Designing a minibinder against Nosematidae Rrp40

The target is exosome complex component Rrp40 from Nosematidae, possibly a single domain of it.

Target sequence: MRFVKLREVFPGDKIEEKLTKSLGIHKDRAYVHGVLCRVSNHLFVMSKTKRYTPFIDDLVIGRIQYVSGDFYRVDLGTTTGILPSLAFTNASKRNKPELKKDDYVFCKVEKVGVEPLLSCVGEGFGLIEGYVFGIEVWRSQWLYMSNRLFEVGQRYKFKMAVGVNGFVSIVGDNPESVREIYELINSNK

Starting binder sequence: FDDDEDRYLFNEAFAVELQAFIFNNGDDDDFDISEEEYQSLLKEAYDSFKRFRSGELKIGIVEF

Co-folded model of the target and the binder:
Amino acid sequence: MRFVKLREVFPGDKIEEKLTKSLGIHKDRAYVHGVLCRVSNHLFVMSKTKRYTPFIDDLVIGRIQYVSGDFYRVDLGTTTGILPSLAFTNASKRNKPELKKDDYVFCKVEKVGVEPLLSCVGEGFGLIEGYVFGIEVWRSQWLYMSNRLFEVGQRYKFKMAVGVNGFVSIVGDNPESVREIYELINSNK
Amino acid sequence: FDDDEDRYLFNEAFAVELQAFIFNNGDDDDFDISEEEYQSLLKEAYDSFKRFRSGELKIGIVEF
Repeated sequence: MRFVKLREVFPGDKIEEKLTKSLGIHKDRAYVHGVLCRVSNHLFVMSKTKRYTPFIDDLVIGRIQYVSGDFYRVDLGTTTGILPSLAFTNASKRNKPELKKDDYVFCKVEKVGVEPLLSCVGEGFGLIEGYVFGIEVWRSQWLYMSNRLFEVGQRYKFKMAVGVNGFVSIVGDNPESVREIYELINSNK
Repeated sequence: FDDDEDRYLFNEAFAVELQAFIFNNGDDDDFDISEEEYQSLLKEAYDSFKRFRSGELKIGIVEF
């Protein structure tokens, strides 16, 4: 099978080839800046930058940068998102979360924009416990979609959240096992 | 696949496997992928897709 880089593409560019489209392409348009690639009948965009570009329904890990009564500003690595204080499971004006600066949160992207709108409503979202690591954005997306974590789970007991923005959180038995897990996910297959 | 959502999910899984493979190949502009390598990537994508469809992989959160 022949791999080939076709051309540079920008967000909004129409991809007119009559081929199967996937990563970085939605409704026949690129949604990231990158290089359009082909293998056989399959088209996808490899990001030109190693920066995270927010997309709706993405699962991300962010760090609280600013606390307000109504919202949090959340650092996503390359951009800042807005997390409403009521966008948590069972939140109300009487029962708001008490997150602070430098806390990590697991969120969903509800809307894209200059400052993406985030939500922590639902099981598993919210305050992150455990060690948080940065990894390359493409690796976070690969971990999210691959069997790699299942393979690591054959050897280790752990809990992990994967942010497709290039962050992971690990809860393991001890700091040494956490480092070993990190080394396994950050290595080549 | 009879479901458009399932086809999209499989295609995403396959593109992610291709991207990881290509990055490990040193960013060459073009090259050949052997039939054995290609079938291995397809199998990995299919196995991942099946786990997503069955709910064995929680979206973004795993515990072992």

All structures and binding effects here are computed, and experiments might show something different.

1. What does p.Tyr38Phe do in the binder's second helix? Computed binding goes down relative to the starting design, our first incumbent. Tyr38 rests against target Met1 and Val39, and phenylalanine keeps its ring but lacks the hydroxyl. That group may matter, but the variant cannot be placed reliably enough to show why.

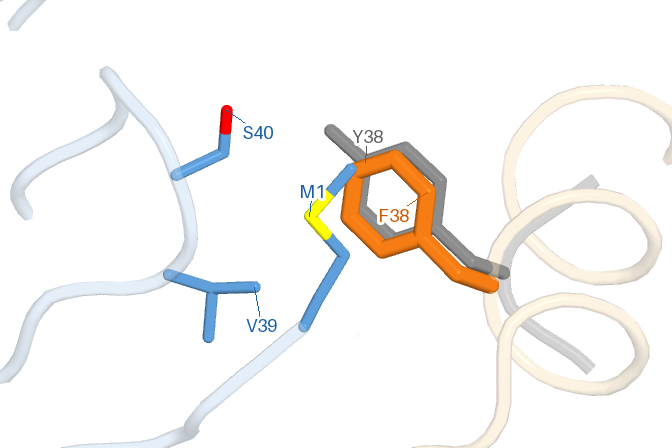
The binder's p.Tyr38Phe mutation, with the old side chain in gray, the new one in orange, and target Met1, Val39 and Ser40 in blue. Dashes in these pictures mark polar contacts in a single prediction; a bond that most other predictions lack is treated as absent in the text.

2. How does p.Asp29Gln fare in the loop after the binder's first helix? The calculation finds little difference, so the incumbent stays. Asp29 forms a salt bridge and a backbone hydrogen bond with target Lys5. Neutral glutamine cannot form the bridge, which suggests the charge is dispensable, although the variant's placement is uncertain.

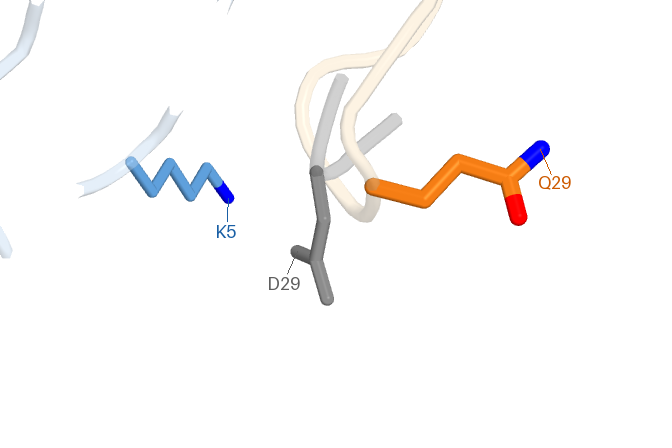
The site of p.Asp29Gln, with target Lys5.

3. What follows from p.Glu17Lys, a charge reversal in the first helix? This variant is expected to be a weaker binder and is dropped. Binder Glu17 hydrogen-bonds to target Trp142, and a lysine side chain cannot accept such a bond. That is a plausible cause, but there is no dependable model of the new complex to confirm it.

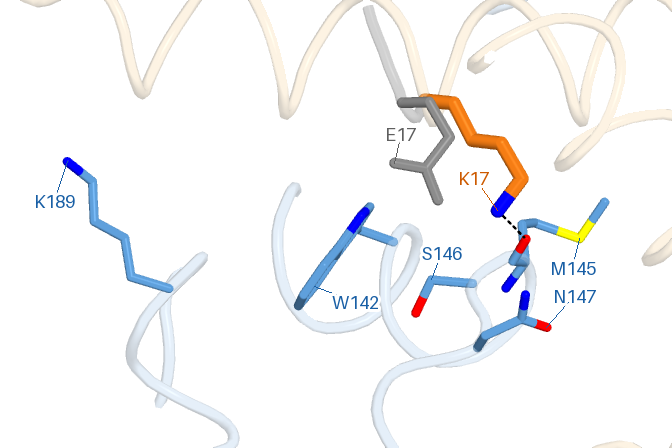
A view of p.Glu17Lys with target Trp142, Met145 and Lys189.

4. What happens with p.Ser48Phe in the second helix? Computed binding goes up sharply, and the variant becomes the incumbent. Binder Ser48 hydrogen-bonds to the target backbone at Met145 and Asn147 and touches Ser146. Phe48 lies against target Met145 and Ser146 while its own backbone bonds to Asn147, so added nonpolar contact probably outweighs the lost hydroxyl. Elsewhere, binder Glu12 meets target Met145, and binder Gln19 and Asp30 gain hydrogen bonds to target Gln141 and the Lys5 backbone, respectively. The binder gives up the Asn11 side-chain contact with target His42, the Asp29 backbone bond to target Lys5 and the Asp30 salt bridge to target Arg2.

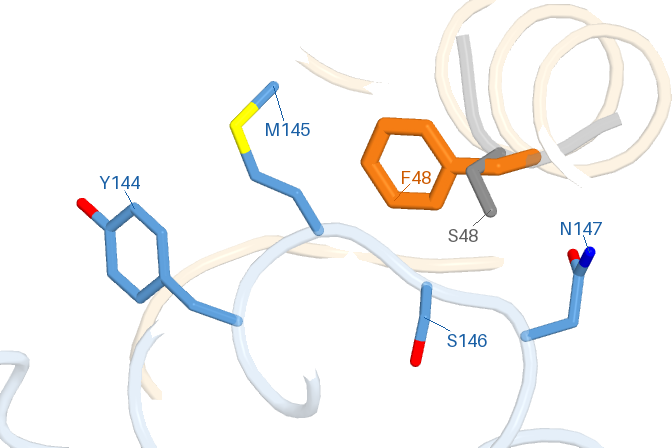
Target Tyr144 through Asn147 around p.Ser48Phe.

5. Does p.Asp29Glu alter the prediction? Computed binding holds level, and Asp29 stays. In the new incumbent this loop residue only grazes target Phe3 and Lys5, and the longer glutamate does the same.

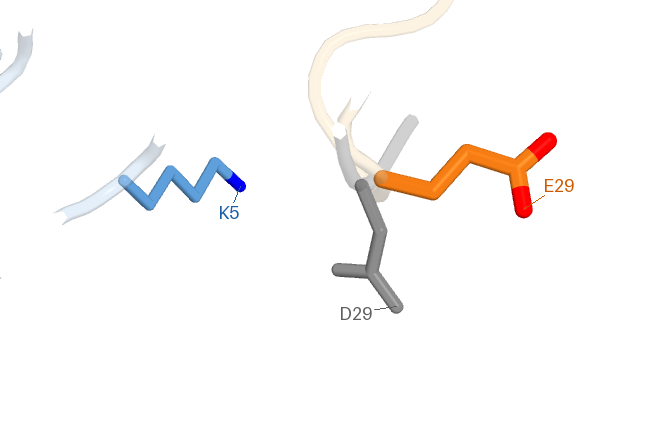
The site of p.Asp29Glu, with target Lys5.

6. How does the first helix respond to p.Leu18Trp? The calculation disfavors the mutation. Binder Leu18 sits against target Val39 and Phe44; tryptophan keeps both and reaches Phe3, while binder Asn11 regains target His42. However, binder Gln19 loses its bond to target Gln141, and binder Asp30 loses its contacts with target Val4 and Lys5. The bulky ring may shift the binder at the expense of these interactions.

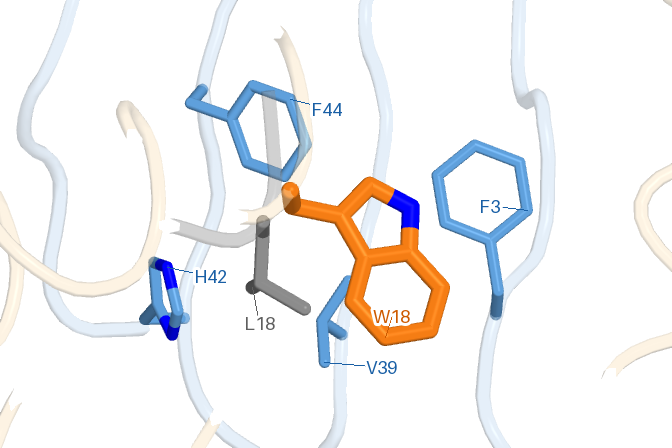
A view of p.Leu18Trp with target Phe3, Val39, His42 and Phe44.

7. What is the effect of p.Glu63Tyr in the binder's second strand? The variant is expected to bind about as well as the incumbent and is not kept. Both side chains lie along target Lys159, suggesting that this contact does not depend on a negative charge.

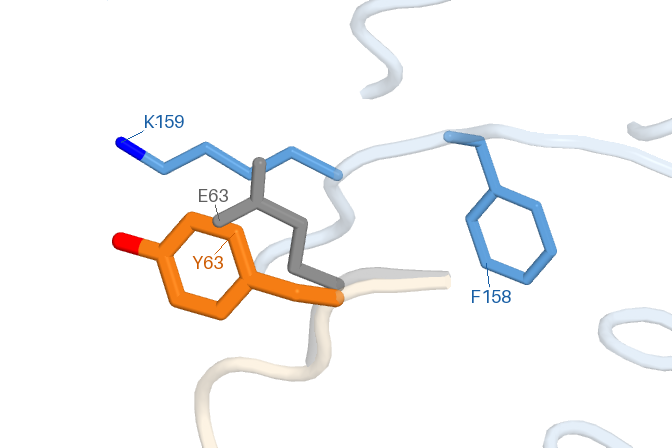
Target Phe158 and Lys159 beside p.Glu63Tyr.

8. What about p.Ile61Leu in the same strand? Computed binding is essentially unchanged, so the incumbent stands. Binder Ile61 contacts target Phe106, Gly124 and Ala161. Leucine, equal in size but branched differently, keeps Gly124 and Ala161 and loses Phe106 without evident cost.

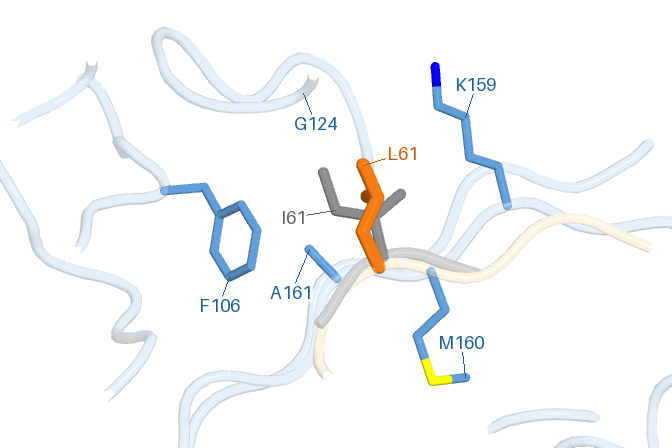
The site of p.Ile61Leu, with target Phe106, Gly124 and Ala161.

9. How does p.Leu57Thr fare in the loop leading to that strand? A weaker binder is expected. Leu57 leans on target Phe150, whereas the shorter, more polar threonine makes no lasting target contact. Losing this hydrophobic pairing probably explains the decline, even though binder Asn11 regains target His42.

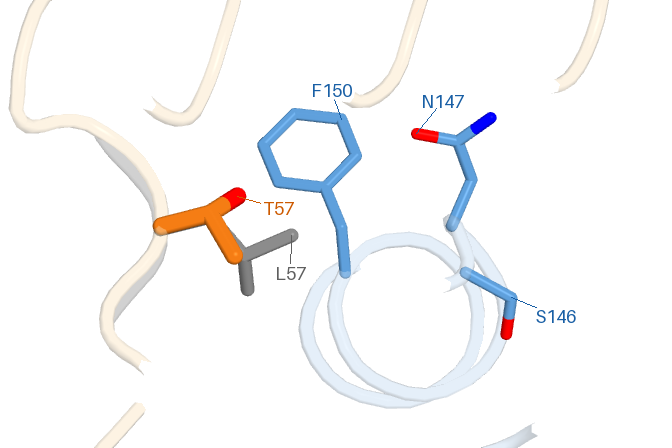
A view of p.Leu57Thr with target Ser146, Asn147 and Phe150.

10. What does p.Phe14Tyr do in the first helix? Computed binding goes down steeply. Binder Phe14 rests against target His42, and the added hydroxyl might crowd the site or be buried without a partner. Both ideas are conjecture, because the variant has no trustworthy modelled position.

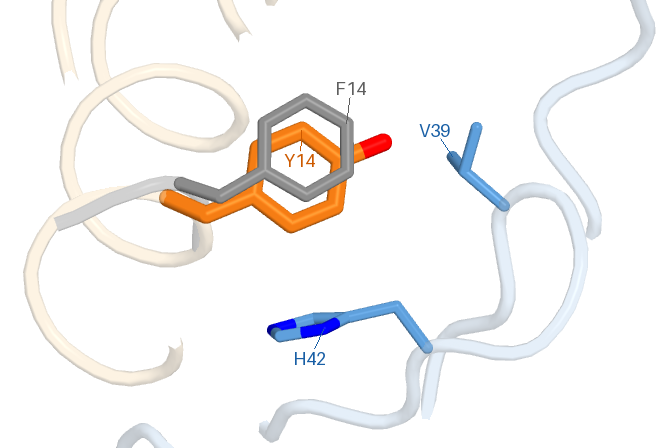
Target Val39 and His42 beside p.Phe14Tyr.

11. How does the second strand respond to p.Ile61Ser? The calculation has no clear preference, and the incumbent remains. Where isoleucine fits against target Phe106, Gly124 and Ala161, serine only brushes Phe106, Met160 and Ala161. Binder Val62 also loses its side-chain contact with target Met160. These losses do not explain the level outcome, though nearby backbone hydrogen bonds may hold the strand in place.

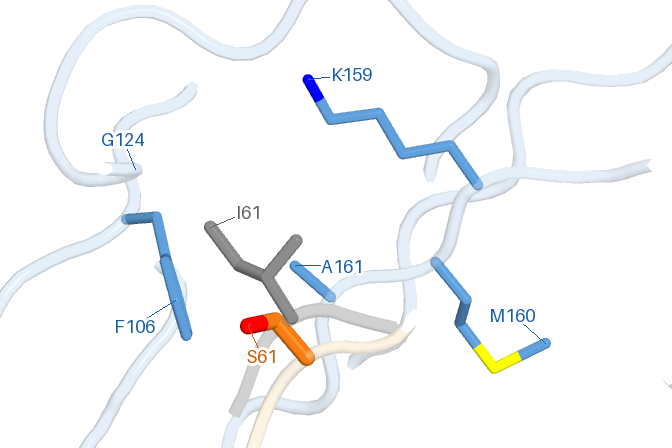
The site of p.Ile61Ser, with target Phe106, Met160 and Ala161.

12. What comes of p.Glu35Arg, a charge reversal in the second helix? Computed binding hardly moves, and the mutation is set aside. Binder Glu35 skims target Met1, arginine finds no consistent partner, and binder Asn11 regains target His42. Position 35 seems too peripheral for its charge to matter.

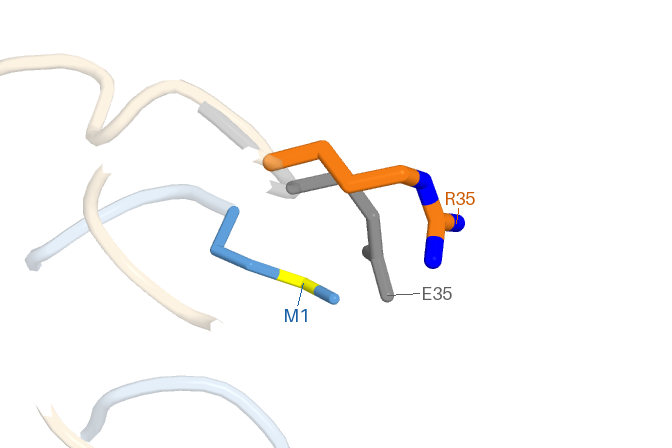
A view of p.Glu35Arg with target Met1.

13. What happens with p.Asn24Met in the first helix? The variant is expected to be a stronger binder and becomes the incumbent, carrying Met24 along with Phe48. Asparagine contacts only target Asn188, while methionine also reaches Trp138 and Trp142. Its flexible, sulfur-containing side chain suits aromatic surfaces, which probably accounts for the gain.

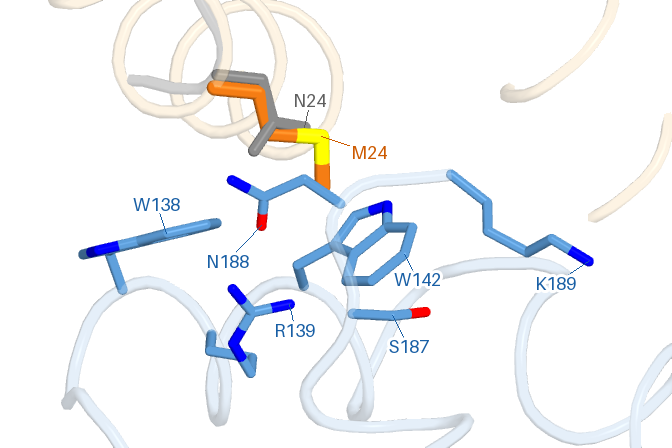
Target Trp138, Trp142 and Asn188 around p.Asn24Met.

14. What is the effect of p.Phe48Ile in the second helix? It is strongly disfavored by the calculation, so Phe48 stays. Isoleucine still touches target Met145 and Ser146, but the backbone bond to target Asn147 disappears. Binder Gln19 loses its bond to target Gln141, and binder Ile22 and Asp30 part from target Phe44 and Val4, respectively. New contacts from binder Phe52 to target Met145 and binder Ile61 to target Lys159 apparently do not compensate. Hydrophobicity alone seems insufficient: a side chain branched next to the backbone may seat the helix differently from a flat ring.

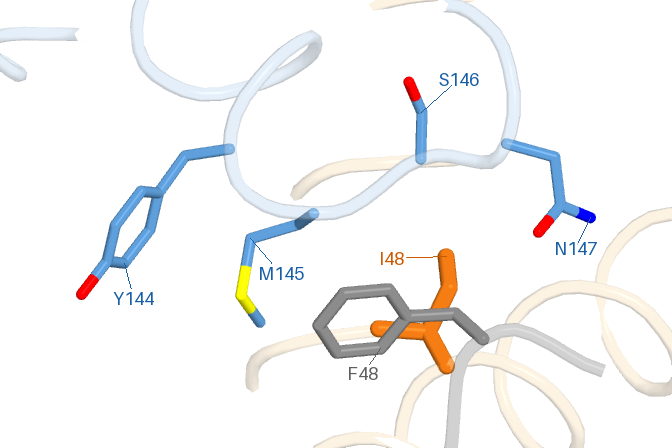
The site of p.Phe48Ile, with target Tyr144 through Asn147.

15. How does p.Gly60Trp fare just before the second strand? Computed binding goes down by a large margin. Binder Gly60 makes a backbone hydrogen bond with target Val162, whereas tryptophan loses it and has only glancing contact with target Met160 and Ala161. Binder Phe48 also loses its bond to target Asn147, and binder Leu57 leaves target Phe150. The loop probably needs glycine's small size or flexibility to approach so closely.

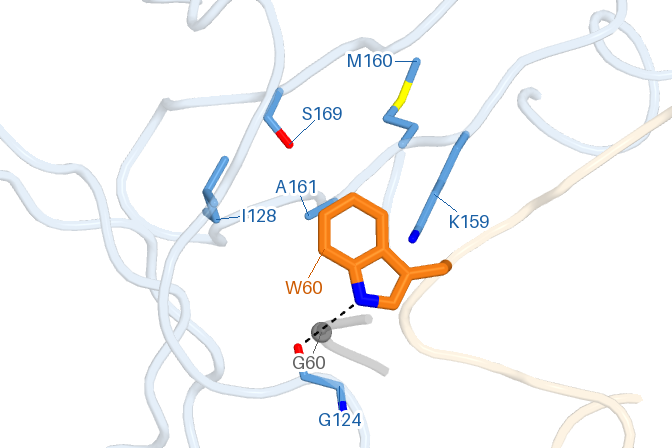
A view of p.Gly60Trp, with the old binder overlaid on the new pose near target Gly124, Met160 and Ala161.

16. What does p.Ile61Leu do in a binder that now carries Met24? Computed binding goes up, and this variant becomes the incumbent. Leucine now touches target Phe106, Gly124 and Ala161, as isoleucine does. Retaining Phe106 may distinguish this result from variant 8, but the contacts alone do not explain the advantage over isoleucine.

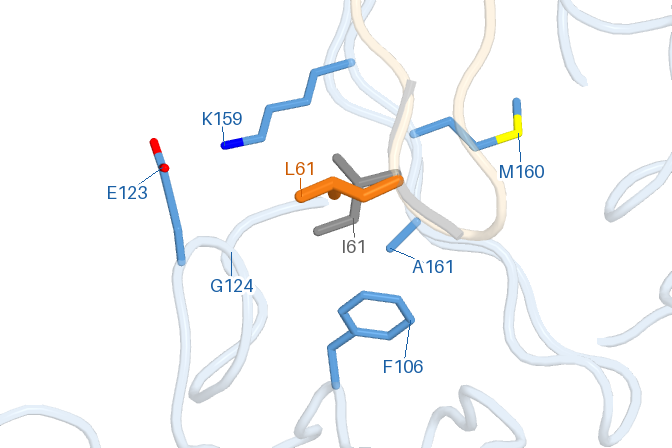
Target Phe106, Gly124 and Ala161 around p.Ile61Leu.

The best design combines p.Asn24Met, p.Ser48Phe and p.Ile61Leu. It is expected to be a much stronger binder than the starting design, and its interface is modelled with confidence.

Final binder sequence: FDDDEDRYLFNEAFAVELQAFIFMNGDDDDFDISEEEYQSLLKEAYDFFKRFRSGELKIGLVEF

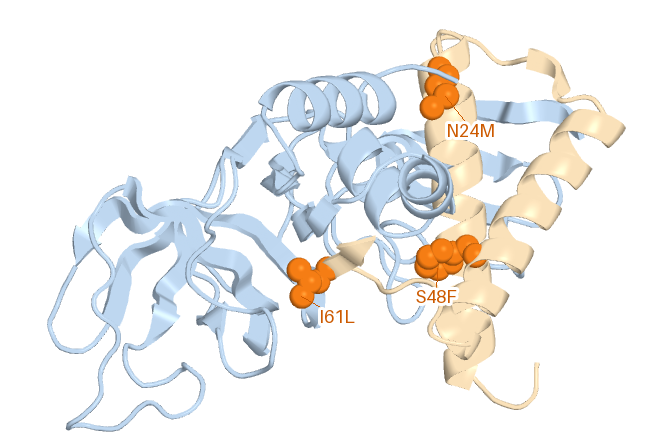
The whole final complex, with the target in pale blue, the binder in pale orange and the side chains that differ from the start as orange spheres.

For this target, the predictions favor well-fitted nonpolar side chains supported by backbone pairing. On the binder's helices, they prefer phenylalanine at 48, against target Met145 and Ser146, over serine or isoleucine. They also favor methionine at 24, against target Trp138 and Trp142. Binder Phe14, Glu17, Leu18, Tyr38 and Leu57 are each preferred to the one replacement tried.

In the modelled complex, binder Phe31 and Ile33 pair with the target backbone at Phe3 and Met1, while binder Gly60, Val62 and Phe64 pair with target Val162, Met160 and Phe158. Leucine at binder position 61 is favored only in the design carrying Met24, so a neutral mutation can merit another try after other changes. Binder positions 29, 35 and 63 tolerate the replacements tried. The predictions argue against tryptophan at 18 or 60, a positive charge at 17, a short polar residue at 57, and either adding a hydroxyl at 14 or removing it at 38.